# A Minibinder Against a VOC Family Protein

A tryptophan, the only one in the target sequence, projected from a helix beside a stretch of hydrophobic strands and their flanking loops. This site, on a VOC family protein from Microbacteriaceae, faced the four strands of a 67-residue minibinder.

Target sequence: MVSRIDAINITARDHESLGAFWQQLLALQEDPDNPNNPGDPVTVFLTEPVAVNFVFQPADEGKEFTPRIHFDLNPVGSTRDEEVERLKGLGATVVADRRRENGSGYVTMSDVDGNEFCVQRSPEEVAAAGH

Starting binder: SYLVLAKQETEEYEEYDDNGDYYLVREETFYLRTNKGTELIIYLHDEYIRYPNGDYEEKDSISFELR

The predicted pose of the binder on its target:
């Protein structure tokens, strides 16, 4: 079993300038139906050679030397809940459980070194829900 | 195909330069790969710098390489 990377979240003090730089360098696309607003995270994406989202996040006030990358994952060949349990067996811990009663949502987890990541629904689960 | 984390390297170290500036450095490299050999590499470089006068600063950088 494996999880694919759906999104790469990058925290930066000037997230808008960083996002604009990498958007231009990598020719990342914006969703015209969900434009990025001033002050909000900058979401841009690549479709070729591989589909992946980049989300440039503002830094939390008061943080000093913190991890700047986290991945949003979709399990492949398992459900979200199965992958969460598998990862706990590997030593990951739950940081925040944001699963909803309708089956949507995600779980933020931390690896053994304190790096955070999010486990989202599998592509199959999303398709079955019709969201 | 889809992108998975294939490898992660992390290094922390301290050093002094010729001016007596103190550096604490953390470097991380993430190797993301598809089963078709596409590779996206993420390089993080985070610095804490303390100057002889007691002032300090933090610098961070990120770069991406698509192969």
């Amino acid at each position: 079993m494996v999880s694919r990377i759906d999104a790469i979240n990058i925290t930066a003090r000037d997230h808008e300038s960083l996002g604009a730089f990498w958007q231009q360098l990598l020719a990342l696309q914006e969703d015209p139906d969900n434009p990025n607003n001033p002050g909000d995270p900058v979401t841009v994406f690549l479709t070729e050679p591989v589909a992946v989202n980049f989300v440039f996040q503002p830094a939390d006030e008061g943080k000093e030397f913190t991890p700047r990358i986290h991945f949003d994952l979709n399990p492949v060949g398992s459900t979200r809940d199965e992958e969460v349990e598998r990862l706990k067996g590997l030593g990951a811990t739950v940081v925040a459980d944001r699963r909803r009663e309708n089956g949507s949502g995600y779980v933020t987890m931390s690896d053994v070194d304190g790096n955070e990541f999010c486990v989202q629904r599998s592509p199959e689960e999303v398709a079955a829900a019709g969201h | 195909s889809y992108l998975v984390l294939a490898k992660q390297e992390t290094e922390e170290y301290e050093e002094y330069d010729d001016n007596g500036d103190y550096y604490l450095v953390r470097e991380e490299t993430f190797y993301l790969r598809t089963n078709k050999g596409t590779e996206l590499i993420i390089y993080l470089h985070d610095e804490y710098i303390r100057y002889p006068n007691g002032d300090y600063e933090e610098k961070d950088s990120i770069s991406f390489e698509l192969r």

All structures and effects on binding were computed, not measured. Each candidate carried binder substitutions and was compared with the parent sequence, the best design up to that point.

## The helix and the arginine beside it

The first candidate combined Y2G, E28M, I62F and L66V. Binder Y2 had touched target V2, R4 and V76, I62 had met target I10, L18 and I69, and L66 had reached target P49, while E28 had no steady partner. The set was predicted to diminish binding. No reliable complex emerged, so crowding by the larger F62 remained only one possible cause.

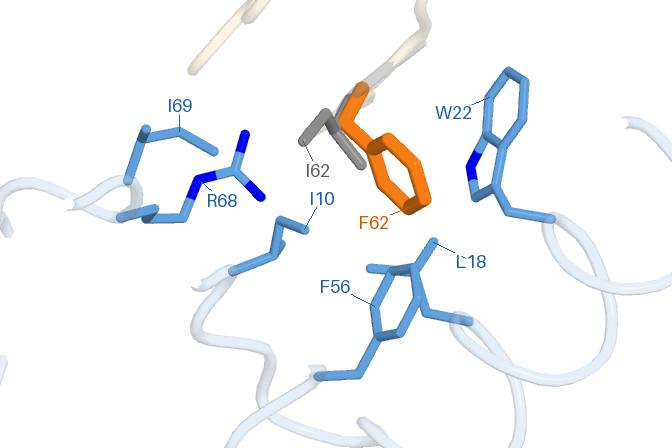
I62F overlaid on the parent's pose, with the old side chain gray, the new one orange, and target I10, L18, W22, F56, R68 and I69 blue. Each close-up shows one of several predicted models, with close polar atoms joined by dashes; the text goes by what most predictions agree on, which may be fewer bonds.

D46E lengthened an acid that formed a salt bridge with target R68, while F64L removed a ring lying against target I10, W22, L26 and F54. Predicted binding diminished, and the binder could not be placed well enough to show why.

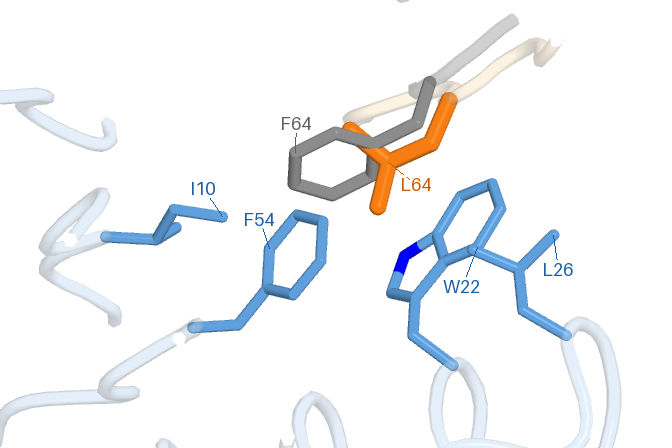
F64L beside target I10, W22, L26 and F54.

The next candidate repeated D46E and F64L and added L44N and D60L, at positions that had touched target I69 and R68, respectively. Together they were predicted to boost binding, and all four entered the parent sequence. Binder N44 hydrogen-bonded to target R68, E46 engaged both its charge and its backbone, and L60 rested against it. L44N, D60L or both thus made the difference from the preceding candidate, perhaps by better matching arginine's polar tip and hydrocarbon stem.

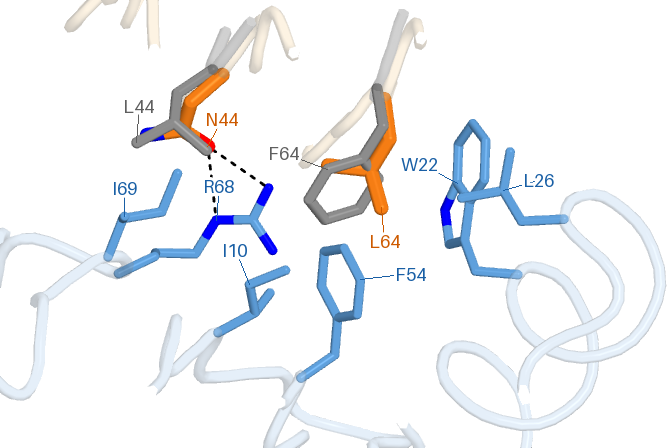
F64L and L44N with target I10, W22, L26, F54, R68 and I69.

## The central strands and flanking loops

L32V and L66V shortened two leucines, one lying on target I5, I8 and F71 and the other on target P49. The pair was predicted to diminish binding sharply. Its placement was uncertain, but valine may have lacked the reach to cover these surfaces.

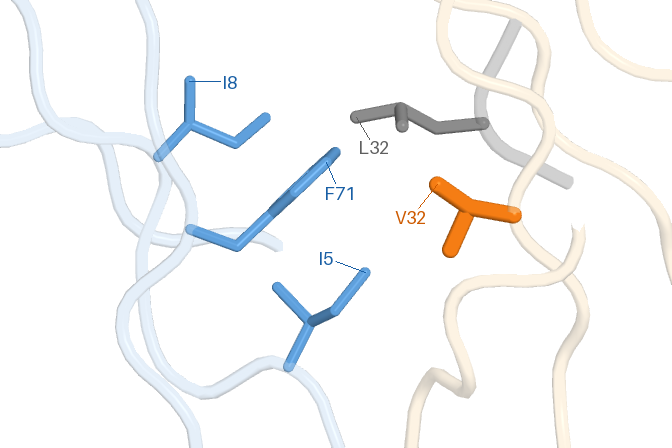
L32V near target I5, I8 and F71.

N44S altered the asparagine that met target R68 and I69, and Y48V replaced a ring resting on target F65. A large loss of predicted binding followed. No dependable structure was obtained, although either smaller side chain could have given up a useful contact.

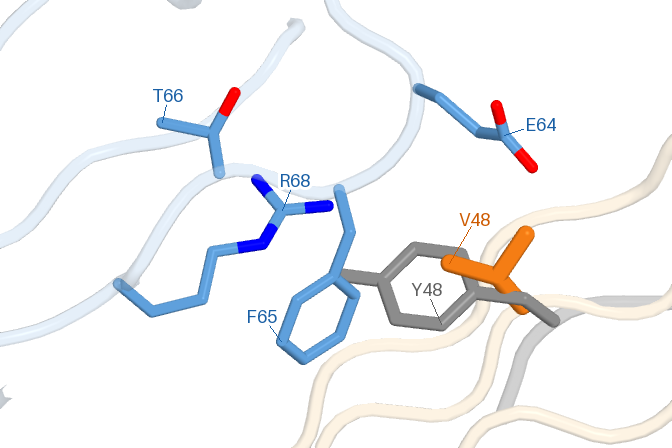
Y48V alongside target E64, F65, T66 and R68.

T38H and S61I changed a threonine against target P49 and a serine that only grazed target R68. This candidate was predicted to boost binding and became the parent sequence. Both positions kept much the same contacts. Elsewhere, binder S1 reached target V50 and I62 reached target R68, while binder L3 lost its backbone hydrogen bond to target I5. These mixed shifts did not explain the gain.

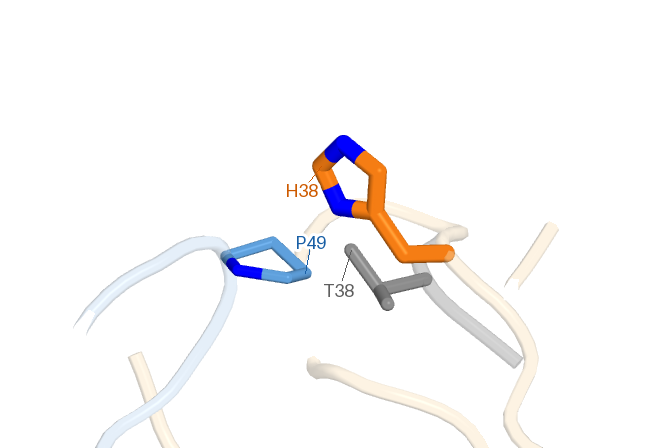
T38H next to target P49.

T34S trimmed a side chain on target V50, and I49Y changed one with no lasting target contact. The combination diminished predicted binding. Binder S34 still met target V50, Y49 found no partner, and L24 lost target F65. Because hydrogen bonds also formed near the binder's N-terminus, the cause was unclear.

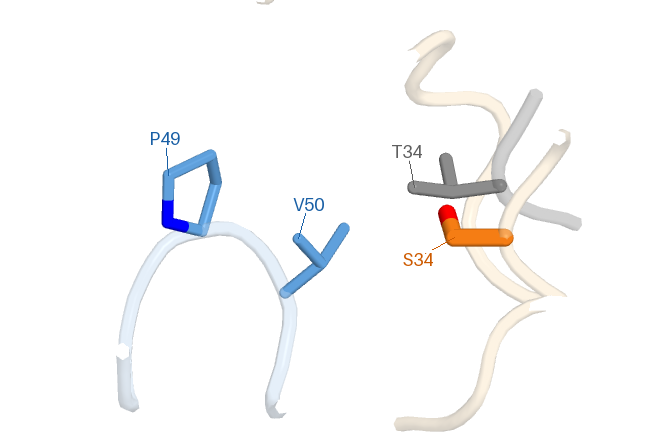
T34S with target P49 and V50.

E12Q neutralized an acid touching target F65, while L66Q replaced a leucine against target L46 and P49. Binding was predicted to diminish greatly, and the new contacts could not be assigned. A polar amide at binder position 66 plausibly suited that nonpolar patch poorly, though its effect was not isolated.

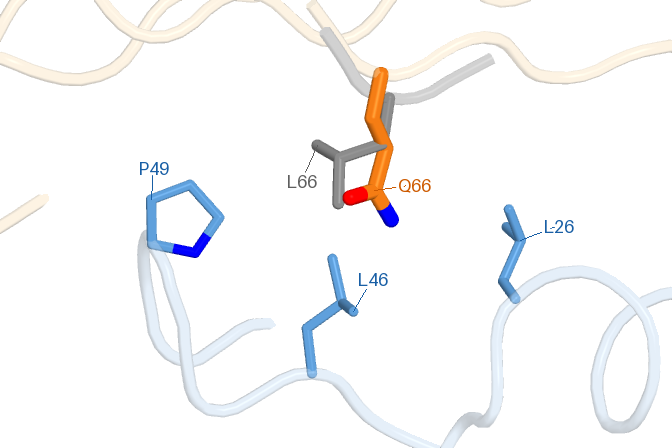
L66Q near target L26, L46 and P49.

H38N and L60D changed the histidine on target P49 and the leucine on target R68. These substitutions were predicted to diminish binding, even though binder N38 kept its contact and D60 formed salt bridges with target R13 and R68. Binder I62 lost target R68. The new charge pairs may not have repaid the cost of stripping water from the aspartate.

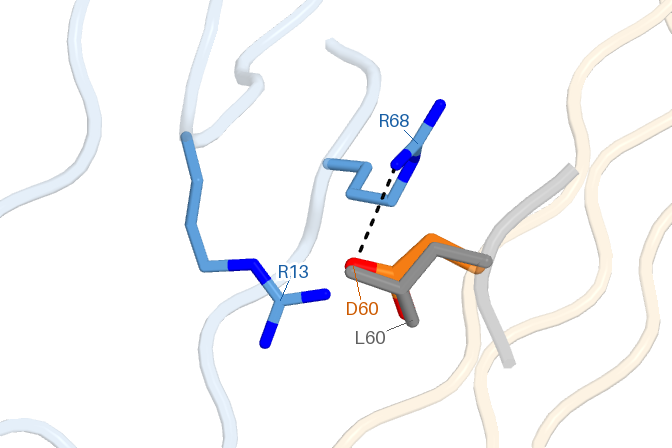
L60D with target R13 and R68.

## The aromatic patches and the arginine-bearing loop

F30L removed a ring from target I69 and F71, and L64R replaced the leucine among target I10, W22, L26 and F54. Predicted binding diminished steeply, leaving no trustworthy arrangement of the two chains. A charge in that hydrophobic pocket was a likely liability, although the lost ring may also have mattered.

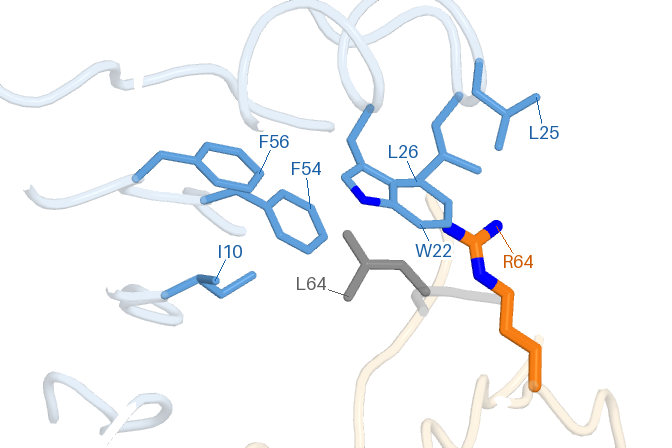
L64R overlaid on the parent's pose among target I10, W22, L25, L26, F54 and F56.

L24Y and S63E altered a leucine on target F65 and a serine that brushed target W22. The pair was predicted to boost binding and was carried forward. Binder Y24 now lay against target T66, while E63 remained peripheral. Binder R26 gained target P67, and L3 recovered its backbone hydrogen bond with target I5. A closer fit along the loop and the strand edge may have contributed.

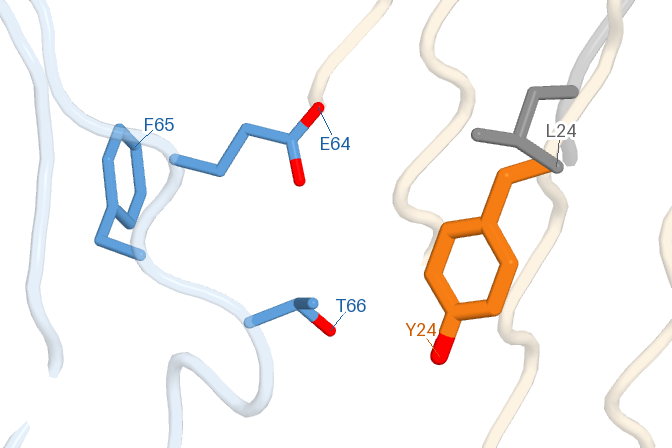
L24Y beside target E64, F65 and T66.

F30I and L32M changed neighbors that together covered target I5, I8, I69 and F71. They were predicted to diminish binding substantially. Binder I30 kept the old partners, but M32 no longer reached target I5. Farther away, binder Y24 and R26 lost target T66 and P67, respectively, and E46 lost its hydrogen bond to target T66. Side-chain shape at the center therefore seemed to influence how the sheet met the loop.

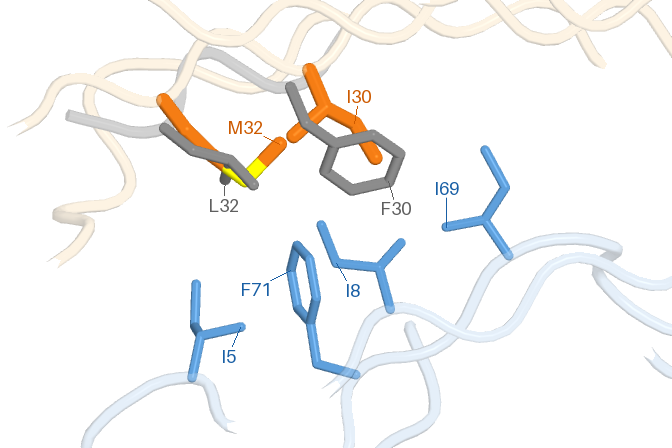
L32M and F30I over target I5, I8, I69 and F71.

Another candidate carried Y2F, L40V, Y48R and L60I. The first three positions had touched target R4, F54 and T66, respectively, and binder L60 had met target F65 and R68. The outcome was diminished predicted binding. Binder F2 and V40 retained their partners, and R48 reached target E64 and the backbone of target F65. However, binder I60 lost target F65 and E46 lay less closely along the loop, which may have outweighed the gains.

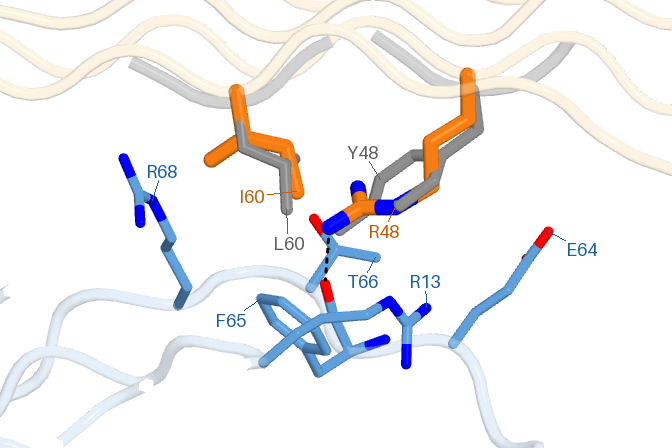
Y48R and L60I with target R13, E64, F65, T66 and R68.

F30W enlarged the ring on target I69 and F71, while L32Q replaced the leucine on target I5, I8 and F71. This pairing was predicted to diminish binding severely. With no credible complex to inspect, excess bulk and a buried polar group both remained possible explanations.

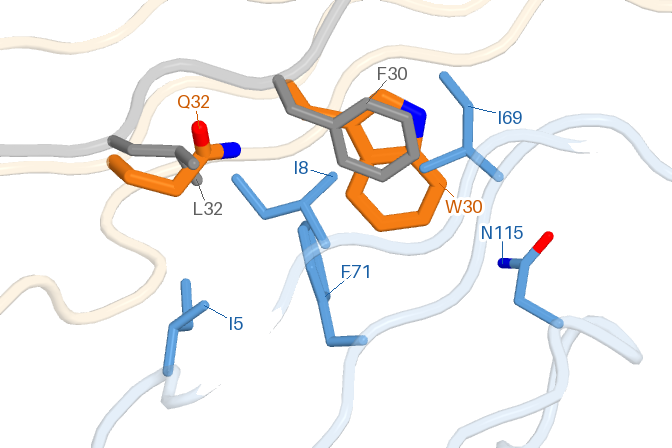
L32Q and F30W near target I5, I8, I69, F71 and N115.

## The proline-valine loop and the neighboring pocket

D17L replaced an acid without a steady target partner, and T34S again shortened the threonine on target V50. The two were predicted to boost binding and joined the parent sequence. Binder L17 made no stable contact, and S34 stayed on target V50. Binder S1 hydrogen-bonded to the backbone of target A51, while H38 gained target V50 and L66 regained target P49. Fuller coverage of this loop may have helped, but T34S had also appeared in a rejected candidate and could not be credited alone.

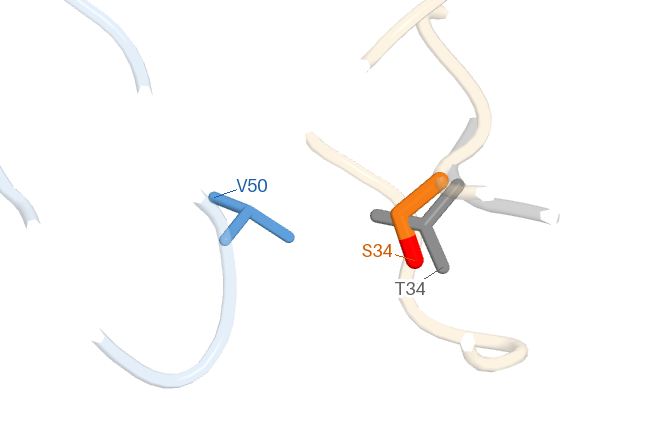
T34S against target V50.

F30M, E46S, L64I and L66F spanned the interface. Binder F30 had covered target I69 and F71, and E46 had hydrogen-bonded to target T66 and R68. Binder L64 had met target W22, L26 and F54, and L66 had met target P49 and V50. The set was predicted to diminish binding greatly. Binder M30 and I64 kept their partners and F66 shifted toward target L26 and L46, but S46 made neither hydrogen bond, and I61 lost its backbone bond to target R68. The loss of these polar links was a plausible contributor.

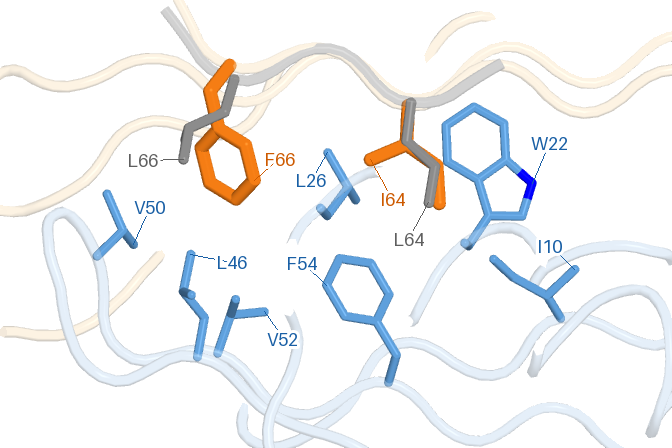
L64I and L66F among target I10, W22, L26, L46, V50, V52 and F54.

## The whole interface

The best design was the candidate that added D17L and T34S, having inherited L24Y, T38H, L44N, D46E, D60L, S61I, S63E and F64L. It was predicted to bind far better than the starting binder, and its interface was modelled with confidence.

Final binder: SYLVLAKQETEEYEEYLDNGDYYYVREETFYLRSNKGHELIIYNHEEYIRYPNGDYEEKLIIELELR

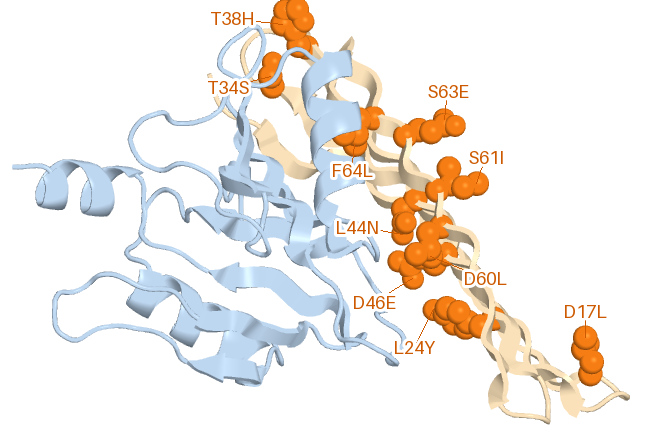
The final complex, with the target pale blue, the binder pale orange and side chains that differ from the start as orange spheres.

The predictions favored a hydrophobic binder face, with F30, L32, L40 and I42 covering target I5, I8, F54, I69 and F71. Binder I62 lay on target I10, and L64 sat beside target W22. At one edge, binder L3 paired its backbone with target I5, while S34, H38 and a nonpolar L66 covered target P49 and V50.

Along the target loop from F65 to R68, the predictions favored mixed chemistry: hydrogen-bonding side chains at binder positions 24, 44 and 46, with leucine at 60. They disfavored candidates that reshaped binder F30 or L32, put a charge at 64, replaced L66, or shortened 44 or 46 to serine. Extra salt bridges did not guarantee a predicted gain. Because substitutions always came in groups, these preferences for individual positions remained inferences.